# A minibinder against a Phd/YefM family antitoxin

A single histidine, set in a loop, stood out at a binding site otherwise made largely of acidic and nonpolar residues on helices. The target was a type II toxin-antitoxin system Phd/YefM family antitoxin from Dermacoccus, and its partner was a 78-residue minibinder. All structures and binding effects described here were predicted by computation, and none was measured in a laboratory.

Target sequence: MSIEPLRDVRNHFSEVVDRVHQHHERVTVTKNGRPVAVVVSPEDLSALEDNLAVLADESALRDIRDGDAA

Starting binder: MKYLEAYKELNFYLRRKKLKPENEDEILEEMEKIFEKYGISEKFRRIFKRKFKKLVKSGNRDPKDVGKAFLEAVKEAR

The binder laid helix 1 along the target, with support from helix 4. Each candidate was made by mutating the incumbent, the best binder up to that point, and was then compared with it.

## The edges of the interface

The Lys64 to Glu variant of the binder lost predicted affinity. Lys64, on helix 4, had only grazed the target's Asp50, and glutamate made no lasting contact. Placing a negative charge near that aspartate probably turned a weak attraction into repulsion. Lysine stayed.

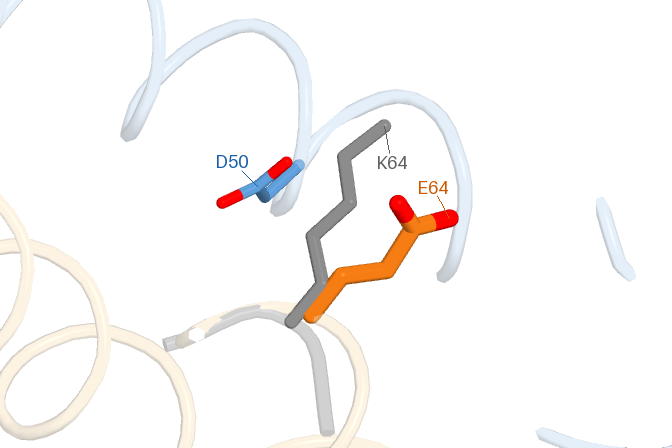
Lys64 to Glu near the target's Asp50, with the old side chain in gray, the new one in orange and target residues in blue. In every panel, a dashed line is a polar contact in that particular model; the description keeps to bonds found in a majority of the models.

Given Lys2 to Asn, binding was expected to improve. The binder's Lys2, in the opening loop, had rested against the target's Asp68 and formed a backbone hydrogen bond with it, whereas asparagine only brushed it. These contacts did not explain the gain. This candidate became the incumbent.

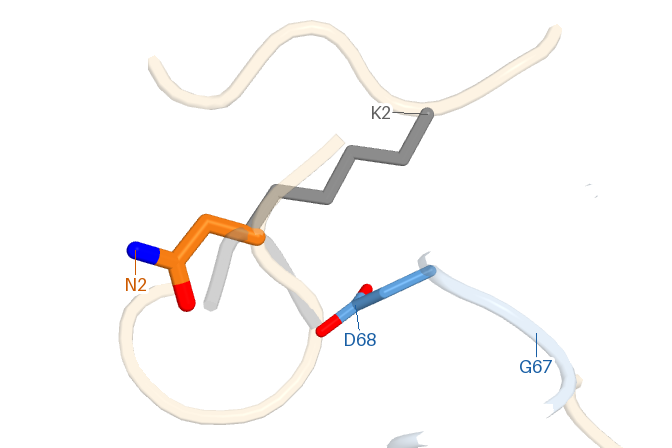
Lys2 to Asn beside the target's Gly67 and Asp68.

The predicted affinity of the Tyr3 to His candidate came out about even with the incumbent's. At the start of helix 1, histidine kept tyrosine's packing against the target's Gly67 and its backbone hydrogen bond to Asp68. It traded packing on the target's Ile64 and Asp68 for another hydrogen bond to Asp68, apparently a fair exchange. Tyrosine was retained.

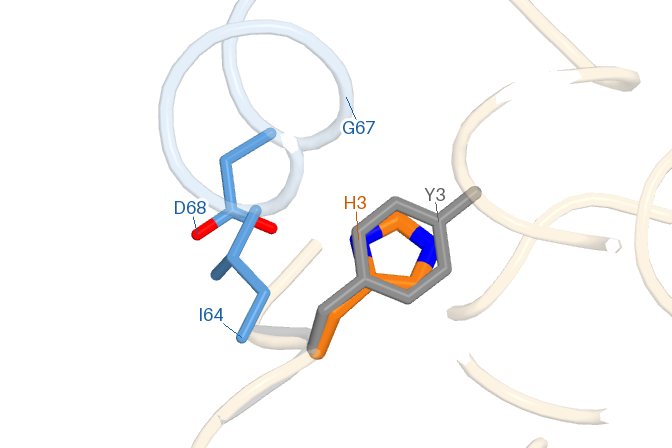
Tyr3 to His with the target's Ile64, Gly67 and Asp68.

## Helix 1 and the acidic patch

With Phe12 to Tyr and Leu71 to Thr together, the modelled association was far weaker than the incumbent's. Phe12 on helix 1 had lain against the target's Asp44, Ala47 and Leu48, and Leu71 on helix 4 against its Val54 and Ile64. The candidate could not be placed reliably and was dropped. Both mutations brought hydroxyl groups to largely nonpolar contacts, a plausible cost, but neither could be blamed alone.

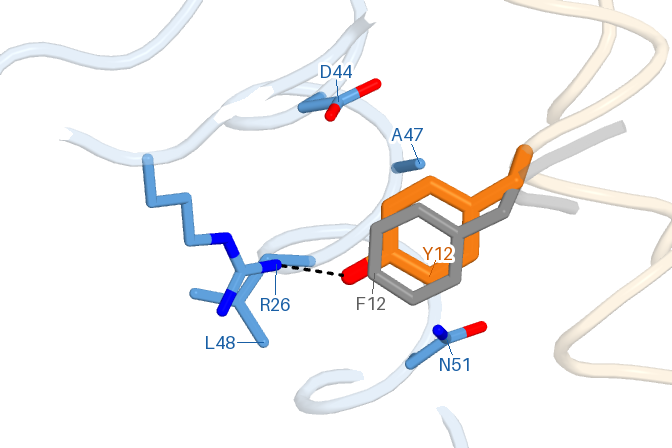
Phe12 to Tyr among the target's Arg26, Asp44, Ala47, Leu48 and Asn51.

The form carrying Asn11 to Asp and Arg15 to Ile was predicted to grip the target far less tightly. On helix 1, Asn11 had hydrogen bonded to the target's Asn51, while Arg15 had stretched across its Glu43, Ser46 and Ala47 and formed a salt bridge with Asp50. No dependable binding geometry emerged. Adding a negative charge while removing a positive one probably suited this acidic surface poorly, and the pair was discarded.

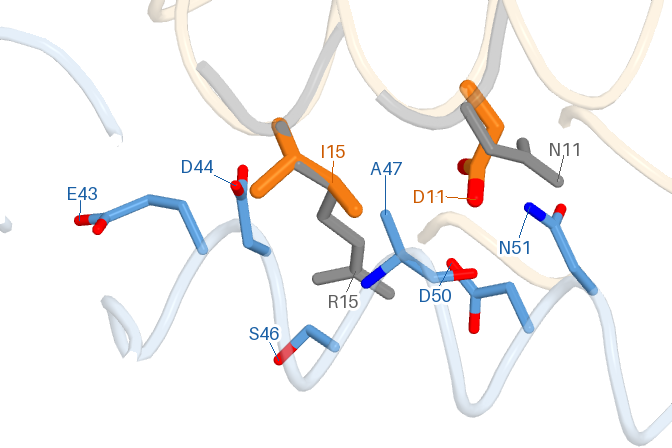
Asn11 to Asp and Arg15 to Ile, laid onto the earlier design's pose, with the target's Glu43, Asp44, Ser46, Ala47, Asp50 and Asn51.

The Arg15 to Phe variant lost a great deal of predicted affinity. Its position on the target was uncertain, but a phenyl ring could not have preserved the salt bridge to the target's Asp50. Bulk seemed a poor substitute for a flexible chain with a charged tip, and arginine remained.

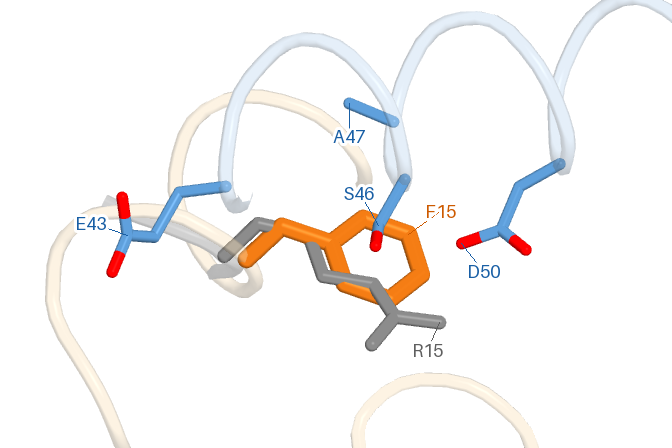
Arg15 to Phe, laid onto the earlier design's pose, with the target's Glu43, Ser46, Ala47 and Asp50.

Given Arg15 to Lys and Arg16 to Glu, expected binding was greatly diminished. The binder's Arg16, late in helix 1, had leaned on the target's loop histidine, His24, and formed a salt bridge with Asp44. The candidate had no trustworthy placement and was set aside. Lysine conserved the charge at position 15, so repulsion between the new glutamate and the target's Asp44 was the likelier problem, though the effects were not separated.

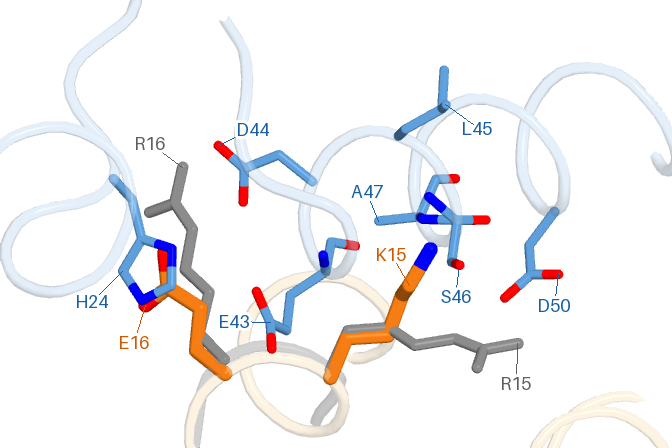
Arg15 to Lys and Arg16 to Glu, laid onto the earlier design's pose, near target residues including His24, Glu43, Asp44 and Asp50.

The computed affinity of the Arg16 to Ala candidate came out far behind the incumbent's. No reliable complex was obtained, and a methyl group was presumably too short to replace the contacts with the target's His24 and Asp44. Removing this arginine was thus costly even without reversing its charge, and the incumbent stood.

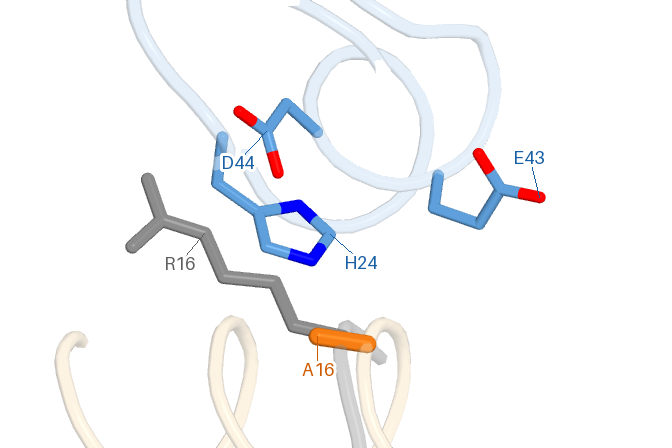
Arg16 to Ala facing the target's His24, Glu43 and Asp44.

In the Arg16 to Ser variant, predicted binding was far weaker than in the incumbent. Serine still touched the target's His24, but the salt bridge to Asp44 was gone. The binder's Lys18 also lost its bridge to the target's Glu43, and the binder's Leu71 came away from the target's Ile64. New contacts from the binder's Met1, Asn11 and Arg15 did not compensate, which suggested that the charge pairing was central. Arginine was kept.

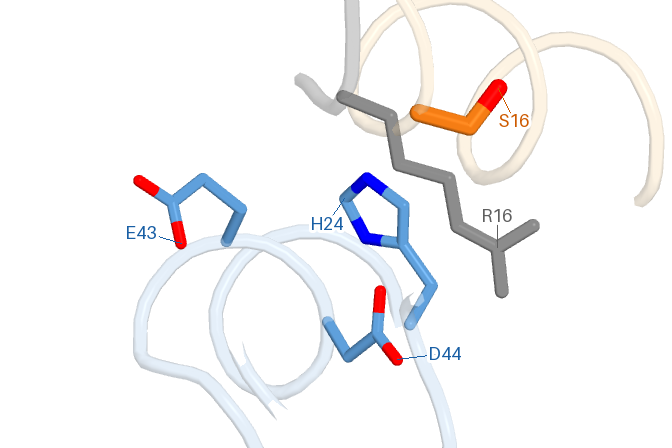
Arg16 to Ser facing the target's His24, Glu43 and Asp44.

The Phe12 to Met form was predicted to hold the target about as tightly as the incumbent. Methionine still packed against the target's Asp44 and Ala47, though no longer Leu48. The binder's Asn11 switched its hydrogen bond from the target's Asn51 to Asp50, and its Leu71 left the target's Val54. A flexible nonpolar chain apparently could stand in for the ring, but phenylalanine stayed.

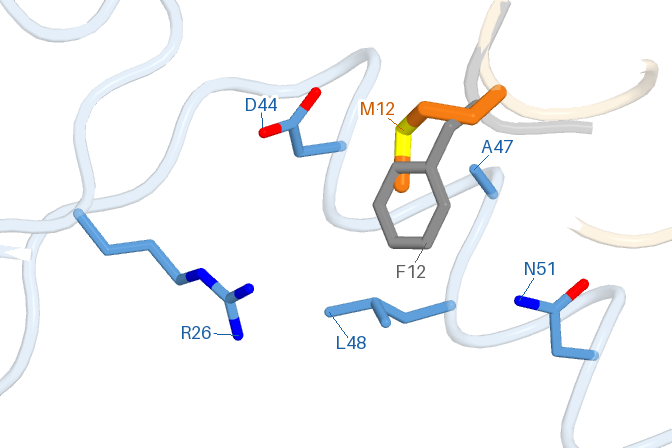
Phe12 to Met among the target's Arg26, Asp44, Ala47, Leu48 and Asn51.

## The middle of the interface

The variant combining Lys8 to Met and Phe52 to Tyr gained predicted affinity. On helix 1, methionine kept lysine's packing against the target's Asn51 and added a backbone hydrogen bond to it. Binder position 52, on helix 3, had no steady contact before or after. An uncharged chain may have suited the neutral asparagine better, although an indirect effect of the tyrosine remained possible. Both mutations were carried forward.

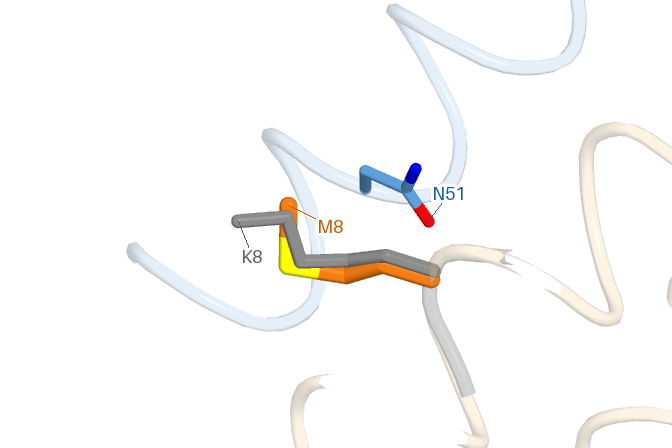
Lys8 to Met beside the target's Asn51.

Given Tyr7 to Ile and Val56 to Ile, the model expected improved binding. Ile7 on helix 1 met the target's Val54 as tyrosine had, while position 56 on helix 3 remained without a stable contact. On helix 4, Leu71 gained packing against the target's Ala60, and Val74 against its Asp63. The pair may have let the binder's helices settle more snugly, and both mutations entered the incumbent.

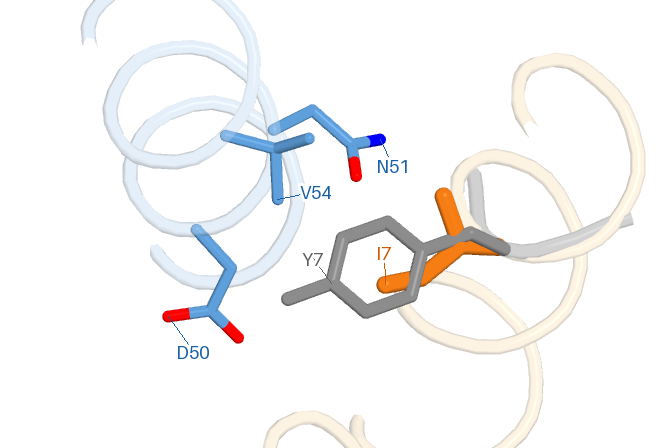
Tyr7 to Ile with the target's Asp50, Asn51 and Val54.

## The acidic patch and the binder's N terminus

With Phe12 to Glu and Arg16 to Lys, predicted affinity came out far behind the incumbent's. The bound arrangement was uncertain. Glutamate would have put a negative charge where the ring had met the target's Asp44, Ala47 and Leu48, and lysine might have imitated arginine poorly at the target's His24 and Asp44. Either could have contributed, and neither was kept.

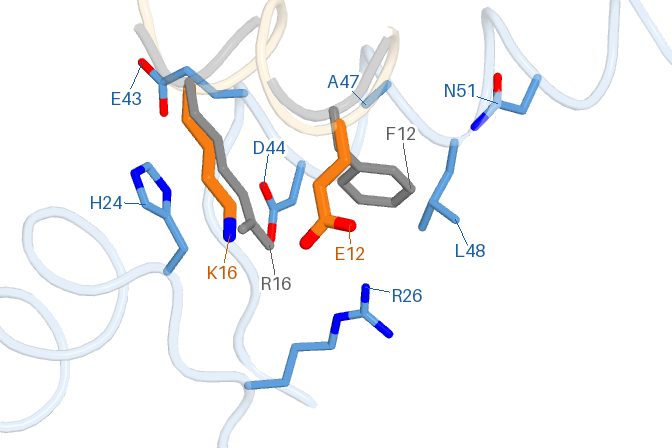
Phe12 to Glu and Arg16 to Lys, laid onto the earlier design's pose, near target residues including His24, Asp44, Ala47 and Leu48.

In the candidate with Met1 to Arg and Phe12 to Ile, the computed association was far weaker than the incumbent's. The binder's Met1 had only skimmed the target's Gly67, Asp68 and Ala70, whereas its Phe12 was well packed. Isoleucine, branched close to the backbone, may have fitted where the ring sat less readily than methionine had. With two mutations and no credible placement, that remained conjecture, and the candidate was dropped.

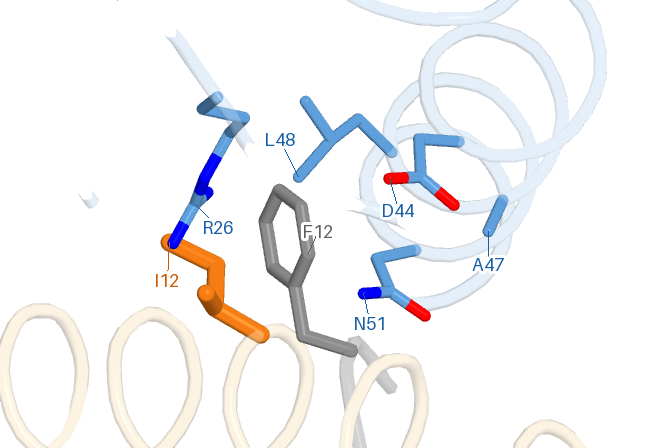
Phe12 to Ile among the target's Arg26, Asp44, Ala47, Leu48 and Asn51.

The Arg15 to Val form was predicted to grip the target less tightly. Valine still touched the target's Glu43 and Ala47 but lost Ser46 and the salt bridge to Asp50. The binder's Lys64 gained packing against that aspartate, apparently too little to replace the bridge. Arginine stayed.

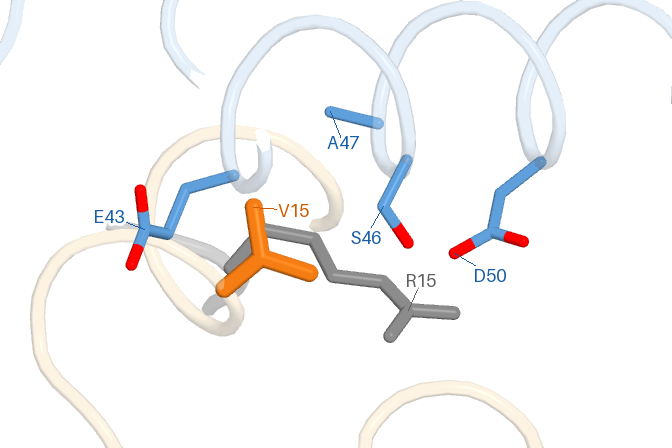
Arg15 to Val with the target's Glu43, Ser46, Ala47 and Asp50.

The variant with Met1 to Lys and Tyr3 to His roughly kept its predicted affinity. Lysine lay against the target's Asp68 and hydrogen bonded to the backbone of Ala70, while histidine exchanged packing on Asp68 for an extra hydrogen bond. The binder's Val74 lost touch with the target's Asp63. New polar contacts at this edge seemed to bring little, perhaps because water competed for them, and the incumbent was unchanged.

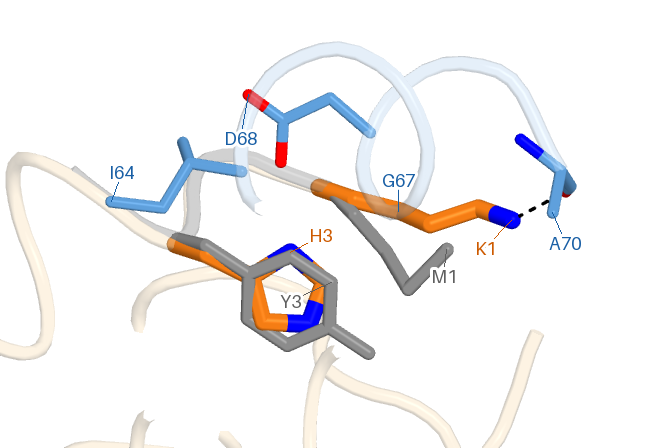
Met1 to Lys and Tyr3 to His with the target's Ile64, Gly67, Asp68 and Ala70.

## The interface as a whole

The best design carried Lys2 to Asn, Tyr7 to Ile, Lys8 to Met, Phe52 to Tyr and Val56 to Ile. It was predicted to bind far better than the starting binder, with a confidently modelled interface.

Final binder: MNYLEAIMELNFYLRRKKLKPENEDEILEEMEKIFEKYGISEKFRRIFKRKYKKLIKSGNRDPKDVGKAFLEAVKEAR

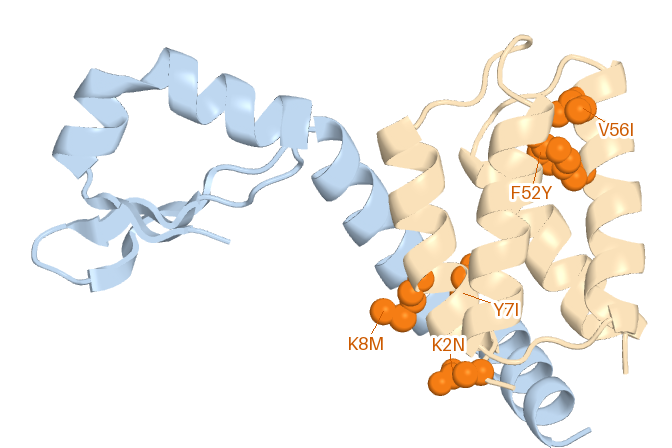
The final complex, with the target in pale blue, the binder in pale orange and side chains that differ from the start as orange spheres.

The predictions favored positive charge opposite the target's acidic residues, above all binder Arg15 facing target Asp50 and binder Arg16 facing target Asp44 and His24. The binder's Lys18, Lys64 and Arg78 added salt bridges to the target's Glu43, Asp50 and Asp66, respectively. They also favored nonpolar packing, with phenylalanine or methionine at binder position 12. Ile7 and Met8 belonged to the preferred binder as well, though each arrived with a helix 3 mutation, and its Leu4 and Leu71 covered the target's Ile64. Binder position 3 accepted tyrosine or histidine.

The changes to avoid, by these predictions, were replacing Arg15 or Arg16 with an uncharged residue and putting an acid at binder position 64. On the less direct evidence of paired mutations, acids at binder positions 11 and 16, and polar or beta-branched side chains at 12 and 71, were also best avoided.